# Designing a minibinder against a Neisseria chenwenguii protein

Our target is the thioesterase putative domain-containing protein from Neisseria chenwenguii.

Target sequence: MNADTVCAQILQDALLRYIPAVRTLGIRVLTADPRSVSLLLPLAENANHHTLFGGSSALAATLCGWAMTHLLCPDADGNIVIQNSKIRYLRPAFSDGTVSARITDEAAVAQFHEDFVTKGKAKIDIAVEIRSGGELATAFEGRYVALKR

Starting binder: DLEDLLKLVDDPTTKQQLKQMWYFFEKALKKVPDIPDPDERMNLIVNLFDKHYGEKFRDKEIYDRFYKLMEEITKERFSQ

Co-folded model of the target and the binder:
């Protein structure tokens, strides 16, 4: 048992509680820490003509950004919505997708935290990638809003 | 408890860092209930935080107080 496995399990439990579609599509958390998330999007449950269905890719990317926002702001207690997004389908994905987000801009995180505490509402932009067989298949950007209950 | 510690903090970023650490701490206690050595148990929990919070935490005195609070709660939880 190690810290990385514990973090992934904590996030998996939260996703299943807040967003039951995670179970239906077979999505699993691979890794999680306070600044990054990766999910498995299995091909078997999400295929269209032997490649990942674009709708499942959009859902998984949207979920990844939601999950990243949840890790930044557990105090929102799942009150997180997506305001807008852009998705680009770059190439077919012939195997399971690895869906990942990483935040390196600490100034953006600090501003997000300040807004949530002072205004009860905070926004953050999260980039998500889906890789399949090591190749970038889908690029996604989403603006997420966390709201204090 | 956490509320007493939060009363010592005016900075919104520090407050959110404490709340984030508390979230992971509470969930981690539920995932590591059967480690008998209290030092081993605490080290696992601390690795969740020090990797990502320890060097970035704005107020080191508050971090030390939070660490002591975690240590006390962990000992109480697993002394039964």
């Amino acid at each position: 048992m190690n810290a990385d496995t514990v973090c992934a399990q904590i996030l998996q439990d939260a996703l299943l509680r807040y967003i039951p579609a995670v179970r239906t599509l077979g999505i699993r958390v691979l890794t999680a820490d306070p600044r990054s998330v990766s999910l498995l999007l299995p091909l078997a449950e999400n295929a269209n003509h032997h490649t990942l269905f674009g709708g499942s890719s959009a859902l998984a990317a949207t979920l990844c950004g939601w999950a990243m926002t949840h890790l930044l702001c557990p105090d929102a207690d799942g009150n997180i919505v997506i305001q807008n997004s852009k998705i680009r389908y770059l190439r077919p994905a012939f195997s399971d997708g690895t869906v990942s987000a990483r935040i390196t801009d600490e100034a953006a995180v600090a501003q997000f935290h300040e807004d949530f505490v002072t205004k009860g509402k905070a926004k953050i932009d999260i980039a998500v990638e889906i890789r399949s067989g090591g190749e970038l298949a889908t690029a996604f950007e989403g603006r997420y809003v966390a709201l204090k209950r | 408890d956490l509320e007493d510690l939060l009363k010592l903090v005016d900075d919104p970023t520090t407050k959110q860092q404490l709340k984030q650490m508390w979230y992971f701490f509470e969930k981690a206690l539920k995932k590591v209930p059967d480690i008998p050595d209290p030092d081993e148990r605490m080290n696992l929990i601390v690795n969740l935080f020090d990797k990502h919070y320890g060097e970035k935490f704005r107020d080191k005195e508050i971090y030390d107080r939070f660490y002591k609070l975690m240590e006390e709660i962990t000992k109480e939880r697993f002394s039964q």

Every structure and every effect on binding here is predicted by computation, and none is measured at the bench.

## Binder helix 3 and the adjoining loop

We begin with T13R and L48V. In binder helix 2, T13 only grazes target A110, while L48, in helix 3, rests against target A3 and C7. Predicted affinity increases, so this mutant becomes the incumbent, the design we build on and compare with. R13 forms a salt bridge with target E114, and V48 adds target V6 to the leucine's partners. Either the charge pair or a snugger hydrophobic fit could be responsible.

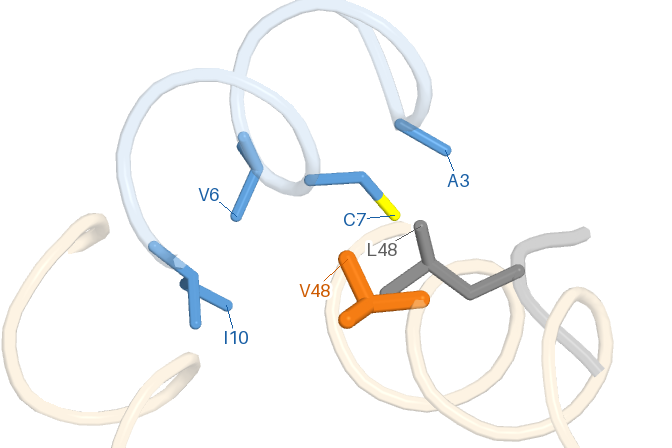
L48V, with the old side chain in gray, the new one in orange, and target A3, V6, C7 and I10 in blue. In every panel, a dashed line is a polar contact in that particular model; a bond that most other predictions lack is treated as absent in the text.

Now take H52N with Y53F. Binder H52 touches target C7 and P34, and Y53 has no steady partner. The pair comes out behind in the prediction. N52 lies against target D33 and P34, and F53 also reaches P34, but binder positions 51 and 52 both let go of target C7. Poorer cover for that cysteine may be the cost.

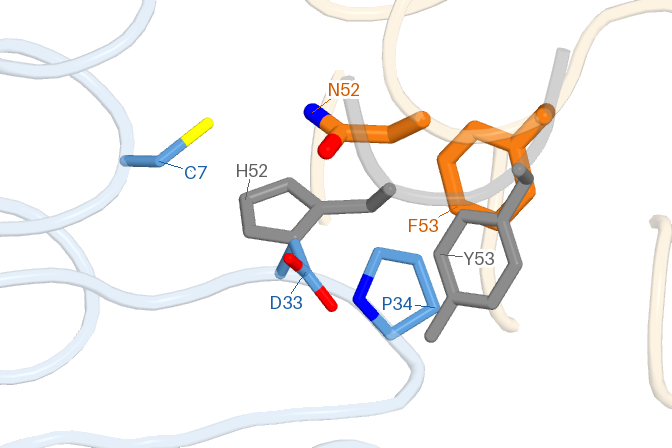
H52N and Y53F near target C7, D33 and P34, with the old binder laid onto the new pose.

## The face of binder helix 2

Next come R13K and F24N. Binder R13 pairs with target E114, and F24 sits against target L71 and P74. Predicted affinity is far lower, and the binder cannot be placed reliably. Lysine keeps the positive charge, so I suspect the exchange of an aromatic ring for a small polar amide on a hydrophobic patch, though the pair does not isolate it.

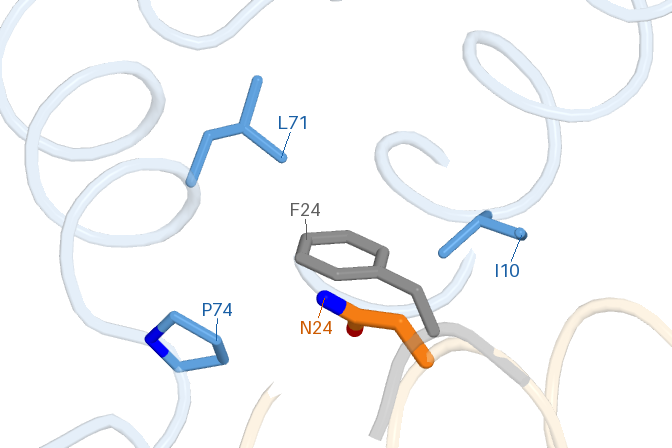
F24N laid onto the incumbent's pose, beside target I10, L71 and P74.

What about K19V alone? The binder's lysine lies against target D75. Predicted affinity decreases sharply, leaving no trustworthy model of the complex. Valine gives up a positive charge near an aspartate and is less comfortable in a helix, either of which might matter in this particular sequence.

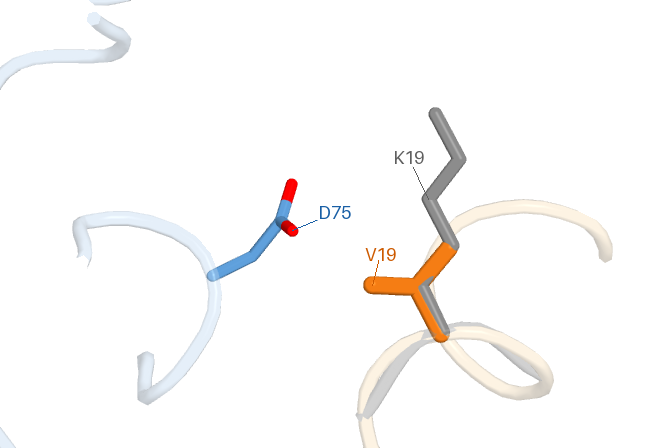
K19V laid onto the incumbent's pose, beside target D75.

Another mutant combines Q20F and A28I. Binder Q20 hydrogen-bonds to the backbone of target L72 and touches P74, while A28 just brushes target V6 and I10. It comes out far behind in the prediction, with no dependable placement. Phenylalanine cannot make that hydrogen bond, and isoleucine may crowd a space that suits alanine.

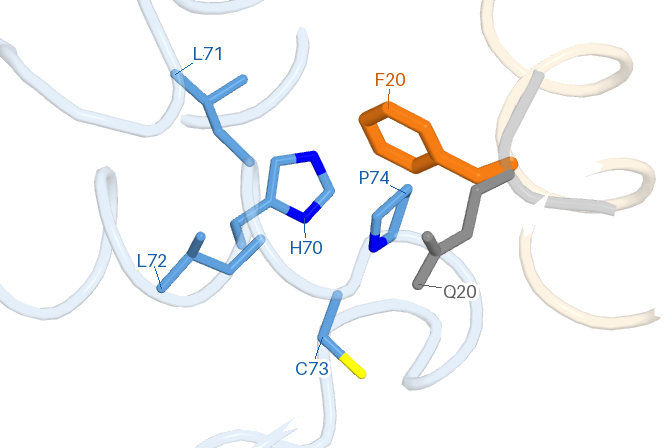
Q20F laid onto the incumbent's pose, with the target stretch from H70 to P74.

Consider K31I with Y53F. Binder K31 lies along target V6 and Q9 and forms a salt bridge with D13, whereas Y53 makes no lasting contact. Predicted affinity is essentially unchanged, and we keep the incumbent. I31 touches target M1, Q9 and I10, and F53 meets target P34. The new packing may offset the lost salt bridge.

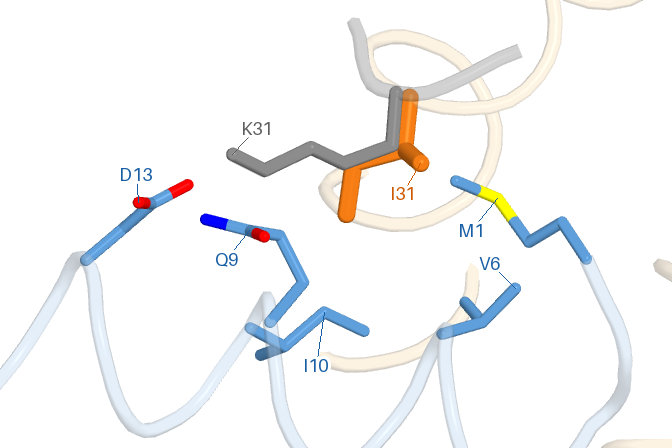
K31I among target M1, V6, Q9, I10 and D13.

Now we pair F24E with K56R. Binder F24 covers target L71 and P74, and K56, in a loop, bridges to target E106 close to the positive R35. Predicted affinity is much lower, and no convincing complex emerges. Since arginine preserves the charge, the likelier problem is glutamate, which would have to shed water to sit on a nonpolar surface.

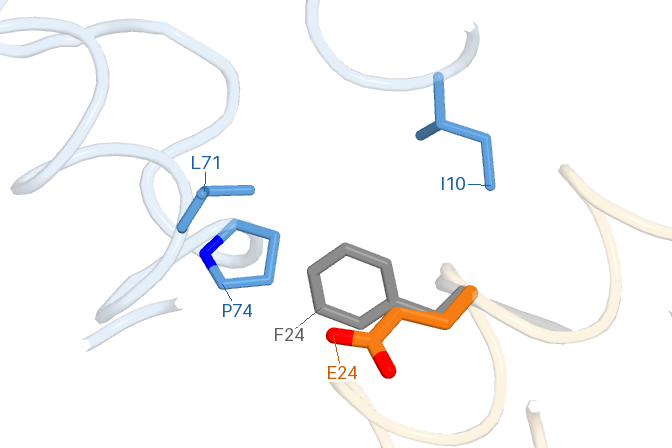
F24E laid onto the incumbent's pose, facing target I10, L71 and P74.

K19L and L44F change both helices. Binder K19 contacts target D75, and L44 contacts target N2, A3 and V6. In the prediction, this mutant comes out far behind. The binder adopts a different pose, with L19 on target A3, V6 and C7 and F44 without a steady partner. Perhaps leucine offers a competing hydrophobic surface, or phenylalanine is too bulky for the original arrangement.

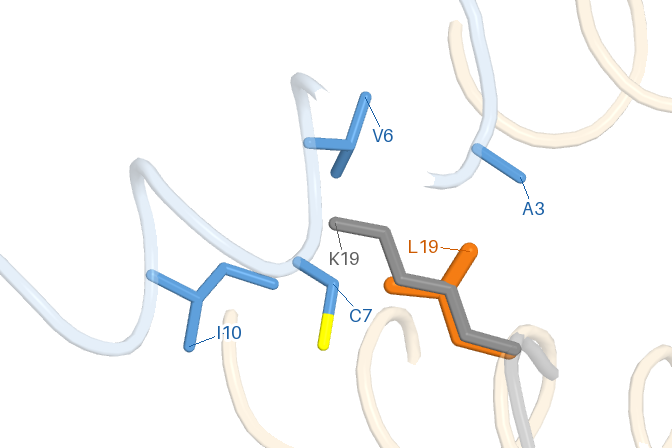
K19L near target A3, V6, C7 and I10, with the old binder laid onto the new pose.

## Polar contacts and the target's N-terminal helix

Let us turn to K51E and K56F. Binder K51 forms a salt bridge with target D4 and touches C7, and K56 pairs with target E106 near R35. We see a large decrease in predicted affinity. E51 has no stable contact, F56 merely leans on target E106, and binder R13 loses its salt bridge too. The missing charge pairs plausibly explain this, especially as target D4 should repel a glutamate.

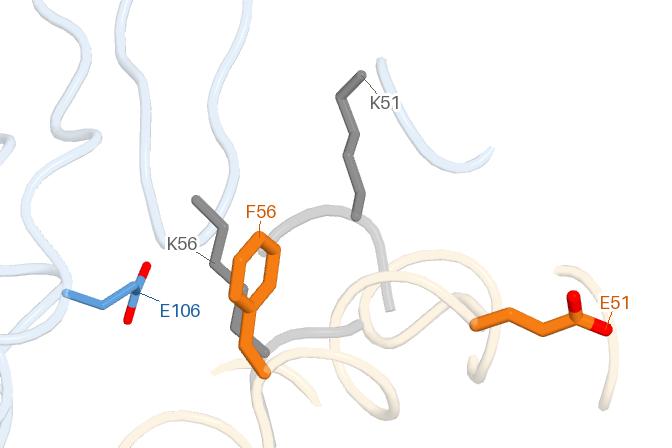
K51E and K56F with target E106, the old binder laid onto the new pose.

Y23Q is a single substitution. The binder's tyrosine hydrogen-bonds to target H70 and presses against P74. Predicted affinity is far lower, and the binding position becomes uncertain. Glutamine can form hydrogen bonds too, so what is missing is probably tyrosine's reach and the flat ring it offers the proline.

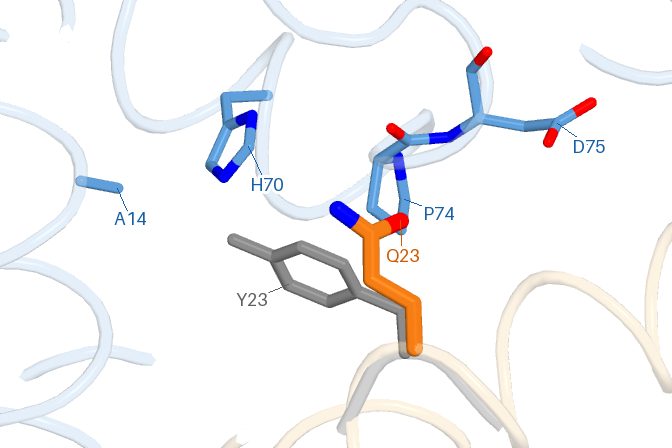
Y23Q laid onto the incumbent's pose, near target A14, H70, P74 and D75.

With V48E we change the binder valine that sits on target A3, V6 and C7. The mutant comes out far behind in the prediction and finds no credible pose. Those target side chains are largely nonpolar, so a carboxylate would likely be buried with nothing to balance its charge.

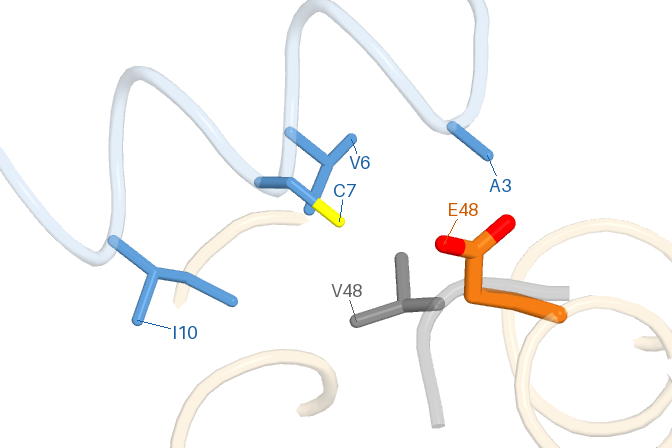
V48E laid onto the incumbent's pose, against target A3, V6, C7 and I10.

How about K31R with K56Y? Binder K31 touches target V6 and Q9 and pairs with D13, while K56 pairs with target E106. Predicted affinity is lower. R31 keeps its salt bridge but trades target V6 for I10, and Y56 lies against target R35 and E106. Losing the charge pair at binder position 56 is a reasonable suspect, although the arginine could contribute.

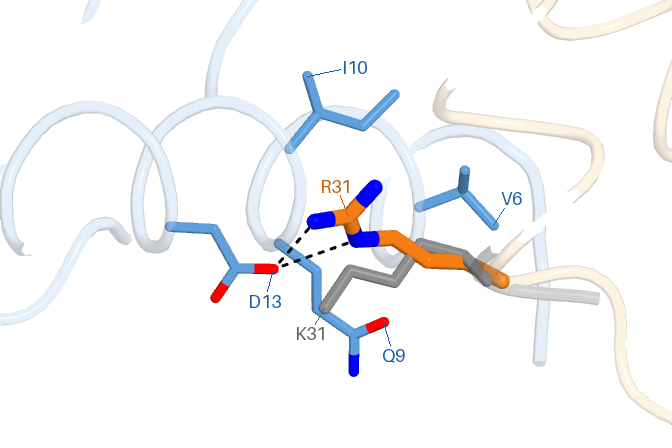
K31R beside target V6, Q9, I10 and D13.

Next we combine V48M and H52N. Binder V48 meets target A3, V6 and C7, and H52 meets target C7 and P34. Predicted affinity decreases steeply. M48 keeps the valine's partners, but N52 retains only target P34, and binder K51 also leaves target C7. Both mutants carrying H52N therefore loosen their hold on that cysteine. Methionine's length may add strain, though the contacts do not explain the larger loss here.

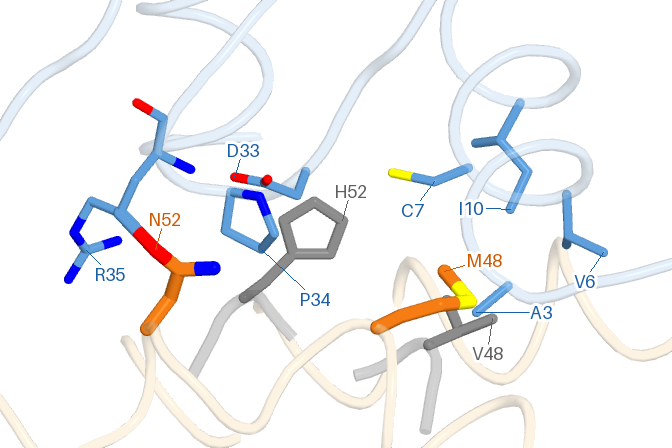
V48M and H52N with target A3, V6, C7, I10 and D33 to R35, the old binder laid onto the new pose.

## Around target D75, C7 and I10

Take Q16E with K27R. Binder Q16 hydrogen-bonds to target D75 and touches F116 and V117, while K27 lies on target I10 near the positive R17. Predicted affinity stays about level, and the incumbent remains. E16 now contacts target H113, and R27 keeps target I10. Binder K19 gains a salt bridge to target D75 as R13 loses its own, so gains and losses may cancel.

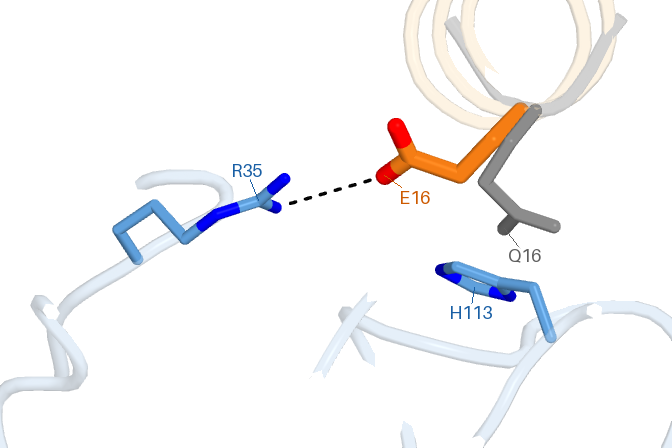
Q16E with target R35 and H113, the old binder laid onto the new pose.

Now try K19H, replacing the binder lysine that rests on target D75. Predicted affinity is much higher, and this mutant becomes the incumbent. H19 itself hardly reaches the aspartate. Elsewhere, binder H52 gains a hydrogen bond to the backbone of target C7, and both H52 and K31 pick up target I10. The binder may be settling better against the target's N-terminal helix, but the local contacts do not tell us why histidine would cause that.

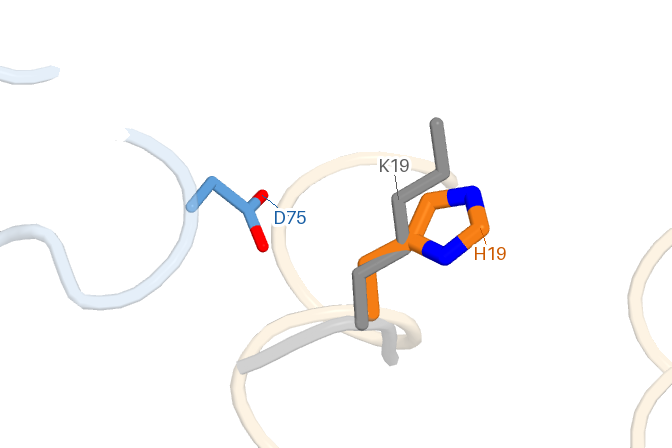
K19H next to target D75.

From this incumbent we make H19V and K31I. Binder H19 only skims target D75, and K31 lies across target V6, Q9 and I10 while pairing with D13. The mutant comes out far behind in the prediction, without a reliable pose. Valine may undo the benefit of histidine, and the lost salt bridge may matter more in this setting. We cannot separate the two.

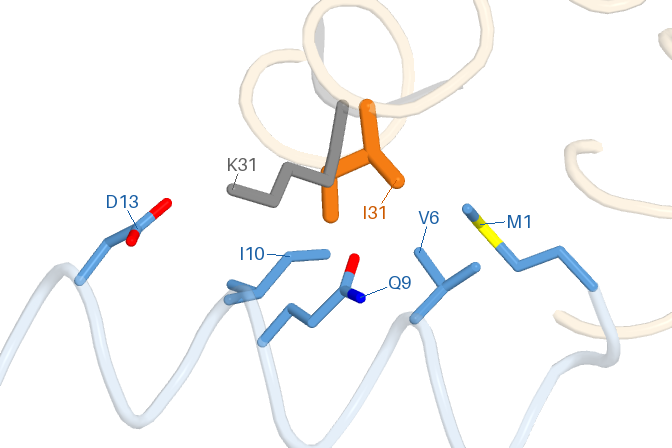
K31I laid onto the incumbent's pose, among target M1, V6, Q9, I10 and D13.

Then we pair H19V with H52F. Binder H19 has its faint contact with target D75, and H52 hydrogen-bonds to the backbone of target C7 while touching C7, I10 and A32. Predicted affinity increases, and both substitutions are carried forward. V19 still scarcely meets the target. F52 gives up the hydrogen bond, keeps the histidine's packing partners and adds target L71. Binder Q20 also picks up hydrogen bonds to target D75 and the L72 backbone, and R13 contacts target H113.

My inference is that phenylalanine fills a hydrophobic hollow better, although no mutant tests it alone. Notice that valine at binder position 19 appears in two large predicted losses and in this gain, so its effect seems to depend on the rest of the sequence.

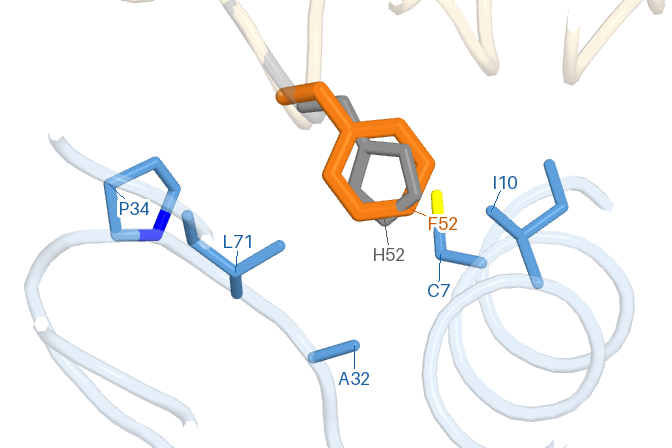
H52F surrounded by target C7, I10, A32, P34 and L71.

## The interface as a whole

That incumbent is the best design overall. It carries T13R, K19V, L48V and H52F, and its predicted affinity is far higher than that of the starting binder.

Final binder: DLEDLLKLVDDPRTKQQLVQMWYFFEKALKKVPDIPDPDERMNLIVNVFDKFYGEKFRDKEIYDRFYKLMEEITKERFSQ

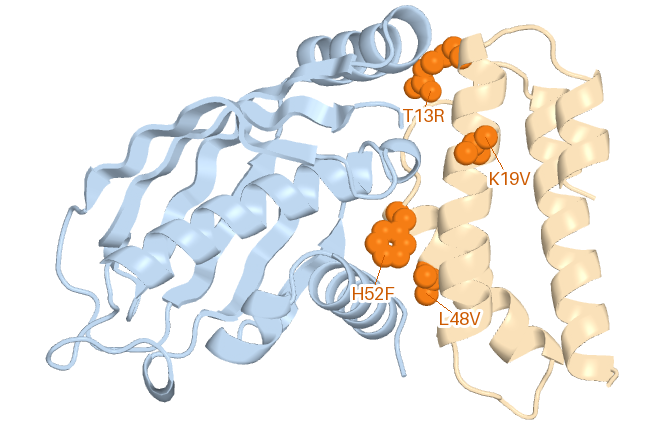
The whole final complex, with the target in pale blue, the binder in pale orange, and side chains that differ from the start as orange spheres.

So what does this target want? The predictions favor a hydrophobic center supplied by two binder helices: a compact V48 against target A3, V6 and C7, an aromatic F52 among target C7, I10, A32 and L71, and F24 over target L71 and P74. Beside it they favor side chains that both pack and hydrogen-bond, with binder Y23 reaching target H70 and binder Q20 reaching the backbone of target L72.

Around the edge, they favor keeping the binder's lysines at 51 and 56, near target D4 and E106, although that evidence comes from paired substitutions. Binder K31 suits target D13, but its salt bridge is dispensable in one mutant. Binder position 19 matters more than its contacts suggest: histidine comes out well ahead of lysine in the prediction, and valine is favored only alongside F52.

The predictions argue against acidic side chains at binder positions 24, 48 and 51, small amides in place of the rings at 23, 24 and 52, and added hydrophobic bulk at 20 and 28 together. Of those warnings, Y23Q and V48E are the firmest, because each is tested alone.